Q: The target is uroporphyrinogen-III C-methyltransferase from the Terrabacteria group.

Target sequence: MGHVTLVGAGPGDPDLITVRGRRCIETADVIVYDHLVNPVMLEWRRDDAELVNVGKMPSHHLATQEQINALLVRLAKQGKRVARLKSGDPFVFGRGGEERQFLLGQGVPCEVVPGVTSAIAGPAAAGIPITHRDYAAQFHVITGHRKQSAKELDWSVIARLEGTVVFLMGMAQLPHIVNELLAHGKSEGTPVAVIQWATRNEQRSTVADLRHIEEAVRLGGLGSPALIVVGGVARLIDPDSPGFMPFRTPDDAAGSRDSGNRRDFGDDGMEICAGQ

Starting minibinder sequence: DEYEDEEELMEKYDAYYEMGLELLKELLEEEGIDIDLDNYAVIIFFQPKKGIFYITLFDNDDDDVDDPLEFVIRPR

Backbone model:
Amino acid sequence: MGHVTLVGAGPGDPDLITVRGRRCIETADVIVYDHLVNPVMLEWRRDDAELVNVGKMPSHHLATQEQINALLVRLAKQGKRVARLKSGDPFVFGRGGEERQFLLGQGVPCEVVPGVTSAIAGPAAAGIPITHRDYAAQFHVITGHRKQSAKELDWSVIARLEGTVVFLMGMAQLPHIVNELLAHGKSEGTPVAVIQWATRNEQRSTVADLRHIEEAVRLGGLGSPALIVVGGVARLIDPDSPGFMPFRTPDDAAGSRDSGNRRDFGDDGMEICAGQ
Amino acid sequence: DEYEDEEELMEKYDAYYEMGLELLKELLEEEGIDIDLDNYAVIIFFQPKKGIFYITLFDNDDDDVDDPLEFVIRPR
């Protein structure tokens, strides 16, 4: 009897995998992965390890969760040491709980190696702390990925949450998220950041208020995969972070040149009046 | 660490999948097996060192995931 390890691969940057996660890759007989996993990690495998892509396939239907579960059981019953790579953390919107329950129910040993969830690492890659003494004593992580048959989120509750709300897998639902937050009383001025491909070379990000974030995303050309950060901390986005794309409303563009940038602040800045 | 060329590595690993898929299509044609691959989840295992493909087909219209079709394709 082999076994399955559900391995948190982290947010994308190979350096953000755990030491234990990397060791699992280095010793596995079979590595089961999808396109969300950074392919650099596959280079750590044994030279005789088998590679299995169960994610997005260019010409075929994706494997269903039931088919992936059955595959993992088959491999373990063949005596294989299976590393099932999951982006982020297996237990944070990764279906790792369901996969583990199924495997254990079939008599397959299953270990879980935690990973750094994009909910934490994504904002950090853009310089955004998800908690902050002045902005957020709490944070909430919500999935934007909903099946058509899934129960609708209670937007009246979500709109009233204090602190930071992070939506994972929410880009297809961004218009709905914005509409529901506004409809349930969230201030139009609430800061929102969107970070695409966080921690990867392709990282792009932008920030606007709730009223304008859809426009900012469109003008910036941002798409999936991305996370959405709602709350005051989003204003802390680092303008020097990789791929940051500033957004200005027409009103901002008309008169904003020096209004928010007093870079000449020597304590005694008054005696250096104007360099003029 | 030099994690450059992620795109090149992605192309490399996608090429293994595409090679396995093309070899499967050739095998099916040679053996006269009439399978519409659009109806299947095509799972391709590739062992890079030996060049062996193990292929498992799950019929998307069949709820019984315990009886997939399986193929082995070895290098010449």
């Amino acid at each position: 009897m082999g076994h399955v390890t559900l391995v948190g691969a982290g947010p994308g940057d190979p350096d953000l995998i755990t030491v234990r996660g990397r060791r699992c890759i280095e010793t596995a007989d079979v590595i089961v992965y999808d396109h969300l996993v950074n392919p650099v990690m596959l280079e750590w495998r044994r030279d005789d390890a088998e590679l299995v892509n169960v994610g997005k396939m260019p010409s075929h239907h994706l494997a269903t969760q039931e088919q992936i579960n059955a595959l993992l059981v088959r491999l373990a019953k063949q005596g294989k040491r299976v590393a099932r790579l999951k982006s982020g953390d297996p237990f944070v919107f990764g279906r790792g709980g369901e996969e583990r329950q199924f495997l254990l129910g079939q008599g397959v040993p299953c270990e879980v190696v935690p990973g750094v969830t994009s909910a934490i690492a994504g904002p950090a890659a853009a310089g955004i702390p998800i908690t902050h003494r002045d902005y957020a004593a709490q944070f909430h992580v919500i999935t934007g990925h909903r099946k058509q048959s899934a129960k609708e989120l209670d937007w009246s509750v979500i709109a009233r949450l204090e602190g930071t709300v992070v939506f994972l897998m929410g880009m297809a639902q961004l218009p709905h998220i914005v509409n529901e937050l506004l409809a349930h009383g969230k201030s139009e001025g609430t800061p929102v950041a969107v970070i695409q491909w966080a921690t990867r070379n392709e990282q792009r990000s932008t920030v606007a208020d709730l009223r304008h974030i859809e426009e900012a995303v469109r003008l910036g050309g941002l798409g999936s995969p991305a996370l959405i950060v709602v709350g005051g901390v989003a204003r802390l986005i680092d303008p020097d972070s990789p791929g940051f794309m500033p957004f200005r409303t027409p009103d901002d563009a008309a008169g904003s040149r020096d209004s928010g940038n007093r870079r000449d602040f020597g304590d005694d800045g008054m005696e250096i009046c104007a360099g003029q | 660490d030099e994690y450059e060329d992620e795109e090149e590595l992605m192309e490399k690993y996608d090429a293994y999948y595409e090679m396995g898929l093309e070899l499967l299509k050739e095998l099916l044609e040679e053996e006269g097996i009439d399978i519409d691959l659009d109806n299947y989840a095509v799972i391709i295992f590739f062992q890079p060192k030996k060049g062996i493909f193990y292929i498992t087909l799950f019929d998307n219209d069949d709820d019984d995931v315990d009886d997939p079709l399986e193929f082995v394709i070895r290098p010449r």

A: All structures and effects described here come from computation, not from experiment.

Q: What does Q47H do to the binder?

A: Predicted binding is reduced. His47, on the binder's first strand, keeps the hydrogen bond that Gln47 makes to the backbone of target Asp48, and still rests against Asp48 and Glu50. Elsewhere some contacts appear, while binder Asp38 loses a backbone hydrogen bond to target His61. The local contacts do not explain the decline, and Gln47 stays.

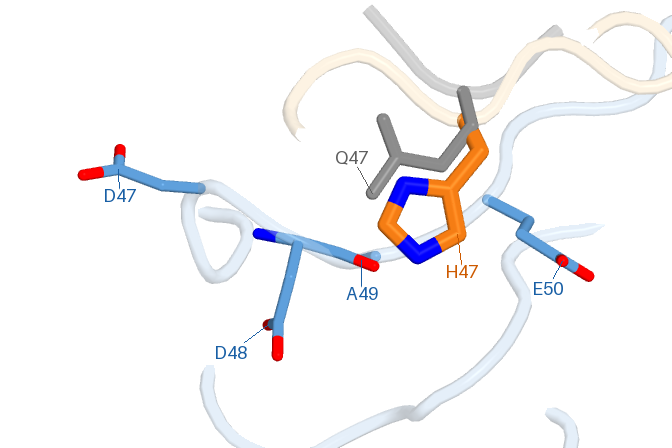
Q47H beside target Asp47, Asp48, Ala49 and Glu50, with the old side chain in gray, the new one in orange and target residues in blue. These views use one predicted model apiece and draw its polar contacts as dashes; the text counts only contacts that most of the models share.

Q: And A41S, on the same strand?

A: Predicted binding is essentially unchanged. Ala41 only grazes target His61, Ala63 and Gln67, whereas serine's hydroxyl forms a hydrogen bond to Gln67. Such a bond may merely replace one with water, giving little net gain. The starting sequence remains the best design so far.

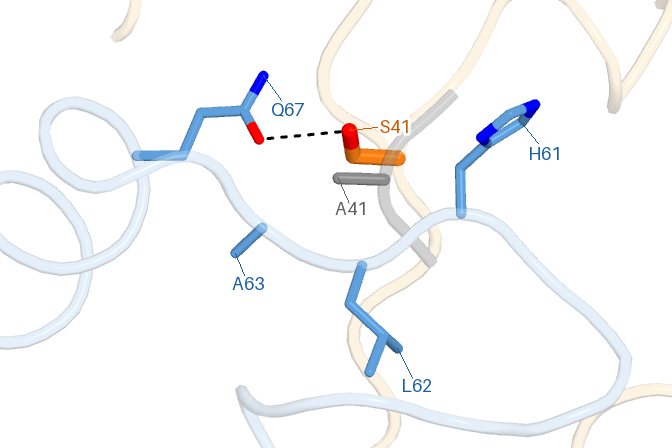
A41S near target His61, Leu62, Ala63 and Gln67.

Q: How does E18S/F46A/F58A fare?

A: The modelled interface deteriorates sharply. Binder position 18, in the first helix, has no steady target contact before or after. Ala46 keeps the backbone hydrogen bond to target Leu51, and Ala58, on the second strand, still touches target Gln67. Nearby, binder Gln47 shifts from target Asp48 to a hydrogen bond with Glu50, and binder Tyr54 loses Glu50. Removing two aromatic rings may loosen the binder's sheet, but this design cannot single out any one replacement. None is kept.

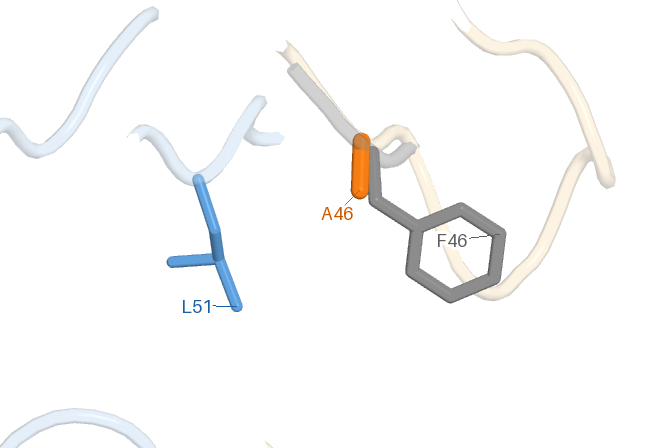
F46A next to target Leu51.

Q: What about E6D/D59Q/D66K?

A: This combination reduces predicted binding. In the first helix, Asp6 retains the salt bridge to target Arg200 and stays near the like-charged Glu202, but it loses Glu6's hydrogen bond and packing with target Asn38, plausibly because it is shorter. Gln59 gains a backbone hydrogen bond with target Gln67, which Asp59 only brushes. In a loop, Lys66 gives up Asp66's faint contact with target Arg74. Their separate effects are unknown, and all are dropped.

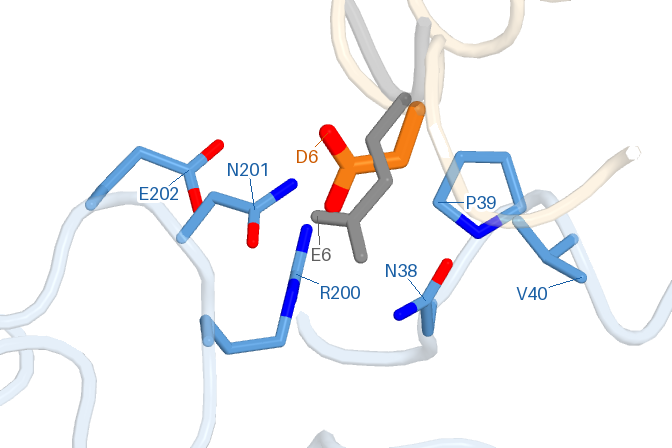
E6D among target Asn38, Pro39, Val40, Arg200, Asn201 and Glu202.

Q: What happens with L37F?

A: The modelled interface deteriorates. Leu37 sits in a binder loop with no steady target contact, and phenylalanine just skims target Ser59. That does not account for the loss, which might instead reflect how the loop accommodates the ring. Leucine stays.

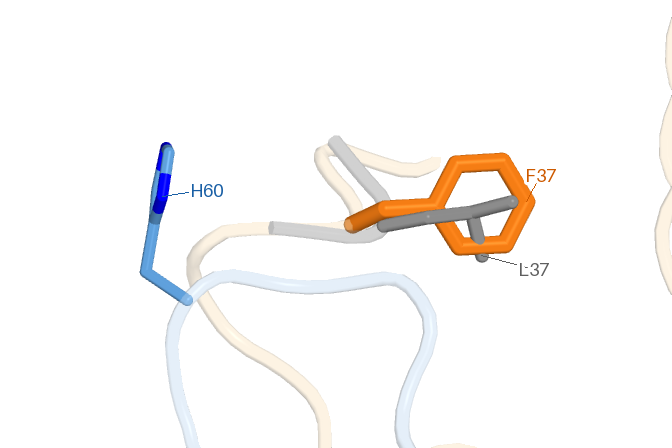
L37F near target His60.

Q: What is the effect of Y17W?

A: Predicted binding is improved. Tyr17, in the first helix, lies against target Met57 and His60, while Trp17 covers Lys56, Met57 and Pro58. The broader indole ring probably suits the nonpolar surface formed by methionine, proline and the lysine's carbon chain. Binder Glu18 also gains a salt bridge to target Lys56, and binder Asp38 trades its bond to target His61 for contact with Ser59. This becomes the best design so far.

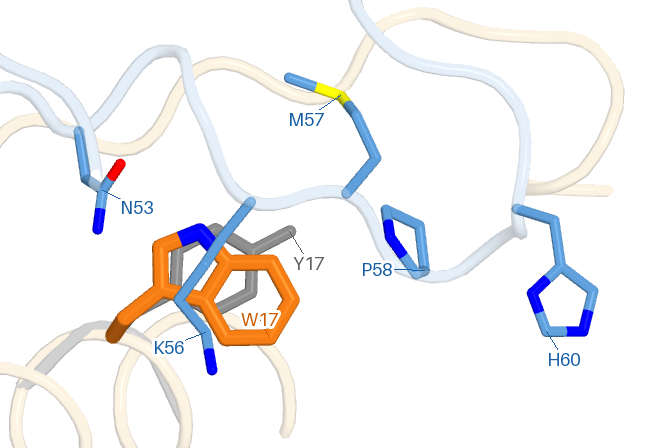
Y17W with target Asn53, Lys56, Met57, Pro58 and His60.

Q: With Trp17 in place, what does L37D do?

A: It greatly reduces predicted binding. Leu37 now lightly touches target Pro58, and aspartate has no steady target contact. Changes spread well beyond the loop: binder Tyr3 loses target Pro14 and Asp15, and binder Asp38 loses Ser59, although binder Pro48 and Asp66 gain contacts. Since both a ring and a charge fare worse here, leucine may be supporting the binder's own shape. It is retained.

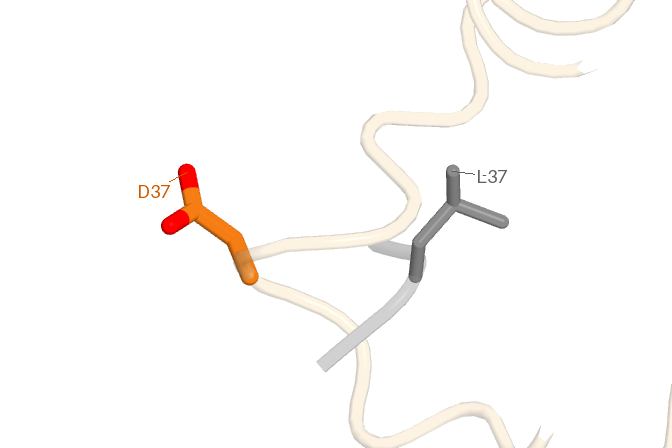
L37D, with the old binder laid onto the new pose and no target residue close enough to be drawn.

Q: And L9F, in the first helix?

A: Predicted binding is reduced. Phe9 meets the same target residues as Leu9: Pro39, Val40 and Glu43. However, binder Glu6 loses its hydrogen bond to target Asn38, binder Tyr3 loses Pro14 and Asp15, and binder Lys12 comes near the like-charged target Arg45. The bulkier ring may nudge the helix out of position, and it is not kept.

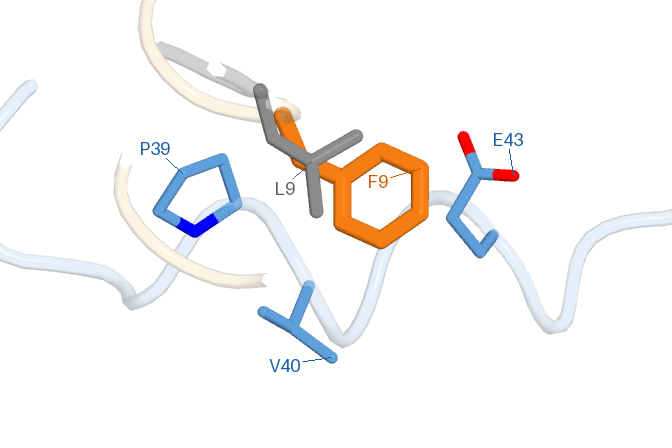
L9F against target Pro39, Val40 and Glu43.

Q: How does K49Y compare?

A: The modelled interface holds about steady. Lys49, in the loop after the first strand, both touches target Asp47 and forms a salt bridge with it. Tyrosine keeps the touch without the charge pairing, and binder Asp38 loses target Ser59. The salt bridge therefore seems dispensable, but with no gain, lysine stays.

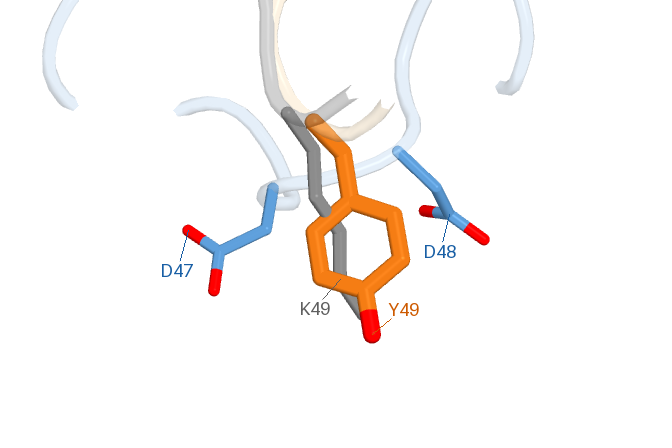
K49Y beside target Asp47 and Asp48.

Q: What comes of F45P?

A: The modelled interface deteriorates. From the first strand, Phe45 reaches a hydrophobic patch of target Val30, Val52, Leu71 and Leu75. Proline reaches only Glu50 and Val52, and a new contact between binder Asp14 and target Lys56 does not compensate. Lost burial is a likely cause, and proline, lacking a backbone NH, may also distort the strand. Phe45 remains.

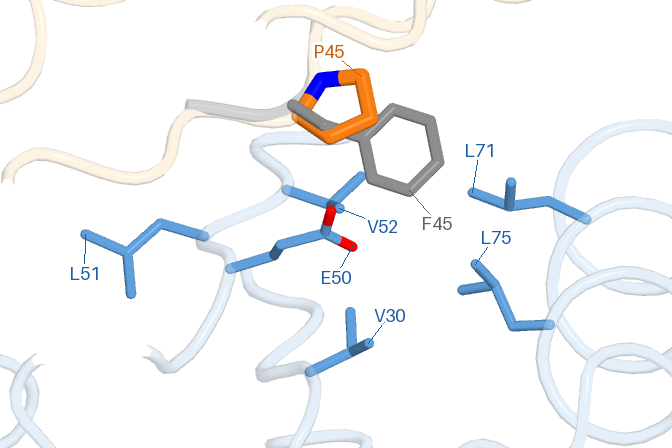
F45P with target Val30, Glu50, Leu51, Val52, Leu71 and Leu75.

Q: What about F58A by itself?

A: Predicted binding is reduced. Phe58 lies along a target helix at Gln67 and Ala70, where alanine makes no steady contact. Binder Ala41 moves from target Ala63 to Gln67, and the salt bridges from binder Glu18 to target Lys56 and binder Glu70 to target Arg74 disappear. The ring appears to help seat the sheet against this helix, so its removal may also contribute to the earlier triple replacement's result. Phenylalanine is retained.

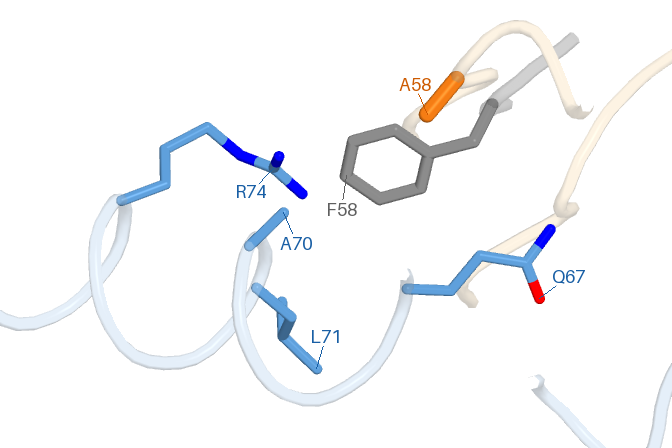
F58A facing target Gln67, Ala70, Leu71 and Arg74.

Q: How does M10Q/F46I/Q47N turn out?

A: The modelled interface improves. Gln10 touches target Pro39 as methionine does, and Ile46 preserves the backbone hydrogen bond to target Leu51. Asn47 exchanges Gln47's packing against target Asp48 and Glu50 for a hydrogen bond to the Asp48 backbone. Elsewhere, binder Tyr3, Glu18 and Asp38 lose links to target Asp15, Lys56 and Ser59, respectively. Isoleucine generally favors strands, which might help, but the contacts give no clear explanation and no single replacement can be credited. All three join Trp17 in the best design so far.

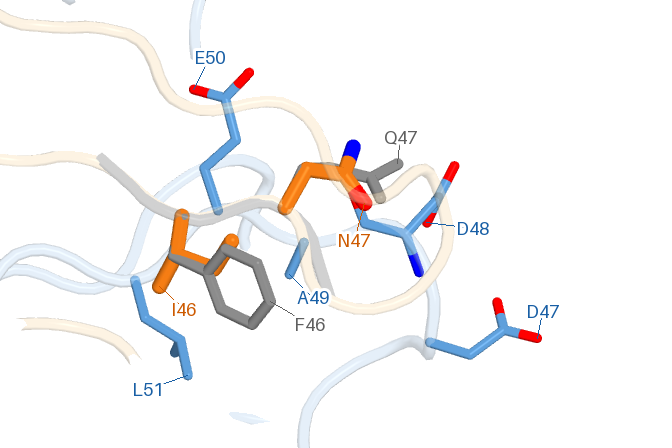
Q47N and F46I along target Asp47, Asp48, Ala49, Glu50 and Leu51.

Q: What does L21M do on that background?

A: It reduces predicted binding. Both side chains reach target Pro58 from the first helix, but with methionine, binder Ala41 loses target Ala63, binder Phe45 loses Val30, and binder Asn60 loses its hydrogen bond to Gln67. Branched leucine may hold the helix and sheet in a better arrangement than flexible methionine. Leu21 stays.

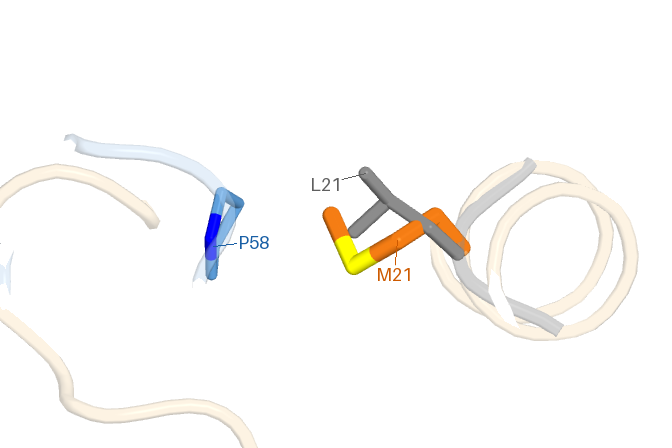
L21M next to target Pro58.

Q: And I43F?

A: Predicted binding is improved. Ile43, on the first strand, contacts only target Leu71. Phenylalanine keeps that contact and extends to Val52, Val54, Met57, Ala63 and Gln67, apparently filling a largely hydrophobic hollow that isoleucine leaves open. The gain comes even though binder Glu4 approaches the like-charged target Glu43, and binder Tyr3 and Lys49 lose target Asn201 and Asp48, respectively. Phe43 is carried into the best design so far.

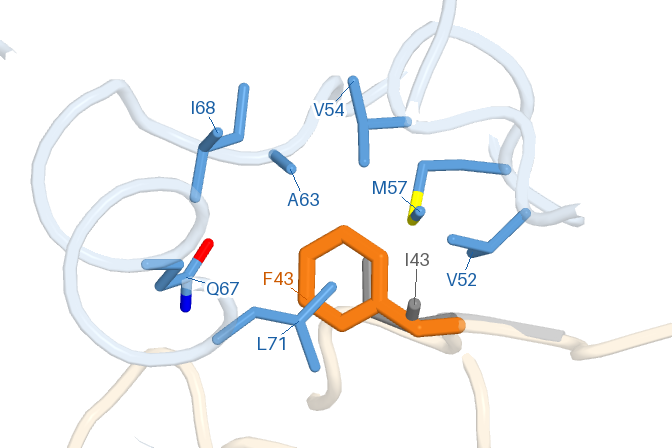
I43F among target Val52, Val54, Met57, Ala63, Gln67, Ile68 and Leu71.

Q: What is the result of V65T?

A: Predicted binding is about the same. Valine and threonine have similar shapes, and both touch target Ala70 from a binder loop. This contact seems to tolerate a hydroxyl without benefiting from it, so valine is kept.

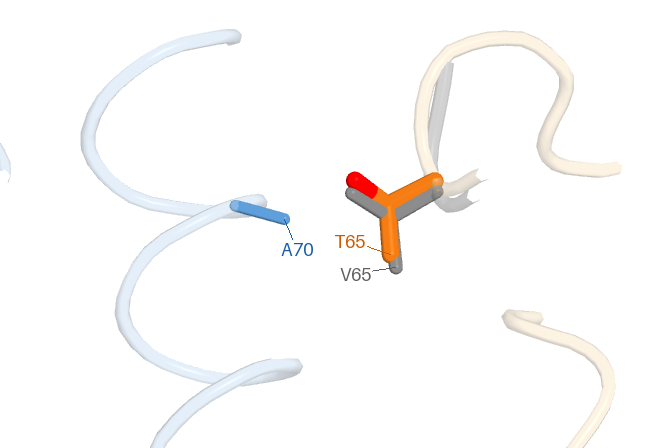
V65T near target Ala70, with the old binder laid onto the new pose.

Q: What about L9S?

A: The modelled interface is effectively unchanged. Ser9 still touches target Pro39 and Val40 but no longer reaches Glu43, while binder Glu6 gains packing against target Arg200. Taken with L9F, this suggests that the position accepts a smaller side chain more readily than a bulkier one. Leu9 remains.

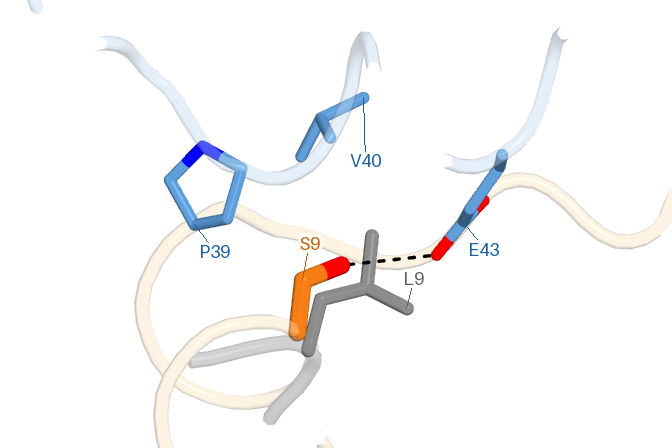
L9S beside target Pro39, Val40 and Glu43, with the old binder laid onto the new pose.

Q: Which design is best overall?

A: The one carrying M10Q/Y17W/I43F/F46I/Q47N. Its predicted binding is greatly improved over the start, and its interface is modelled with confidence.

Its sequence is: DEYEDEEELQEKYDAYWEMGLELLKELLEEEGIDIDLDNYAVFIFINPKKGIFYITLFDNDDDDVDDPLEFVIRPR

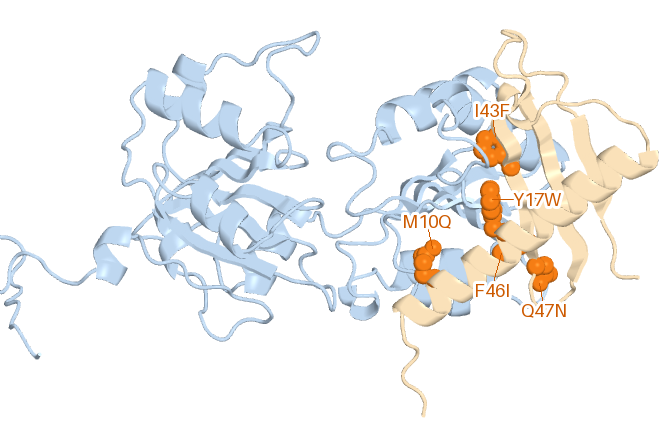
The whole final complex, with the target in pale blue, the binder in pale orange and side chains that differ from the start as orange spheres.

Q: What does this target want from a binder?

A: The predictions favor large aromatic side chains where there is nonpolar surface to cover. Binder Trp17 lies over target Lys56, Met57 and Pro58. Binder Phe43 and Phe45 share the hydrophobic surface around target Val52 and Leu71, and binder Phe58 rests on target Gln67, Ala70 and Leu71. Leucine is preferred to methionine at binder position 21, beside target Pro58.

Polar contacts surround this core. The backbone of binder Ile46 pairs with target Leu51, and binder Asn47 now bonds to the backbone of target Asp47; both are favored as a set with Gln10. Binder Glu6 engages target Asn38 and Arg200. Binder Tyr13 bonds to target Glu43 and Arg45, and binder Lys12, Asp14 and Glu70 form salt bridges with target Glu43, Lys56 and Arg74, respectively, although these binder residues are never varied.

Binder positions 41, 49 and 65 tolerate the replacements tried, as position 9 does serine. The predictions argue against extra bulk at 9, proline at 45, histidine at 47, alanine at 58, and either phenylalanine or aspartate in place of Leu37, even though that leucine hardly meets the target.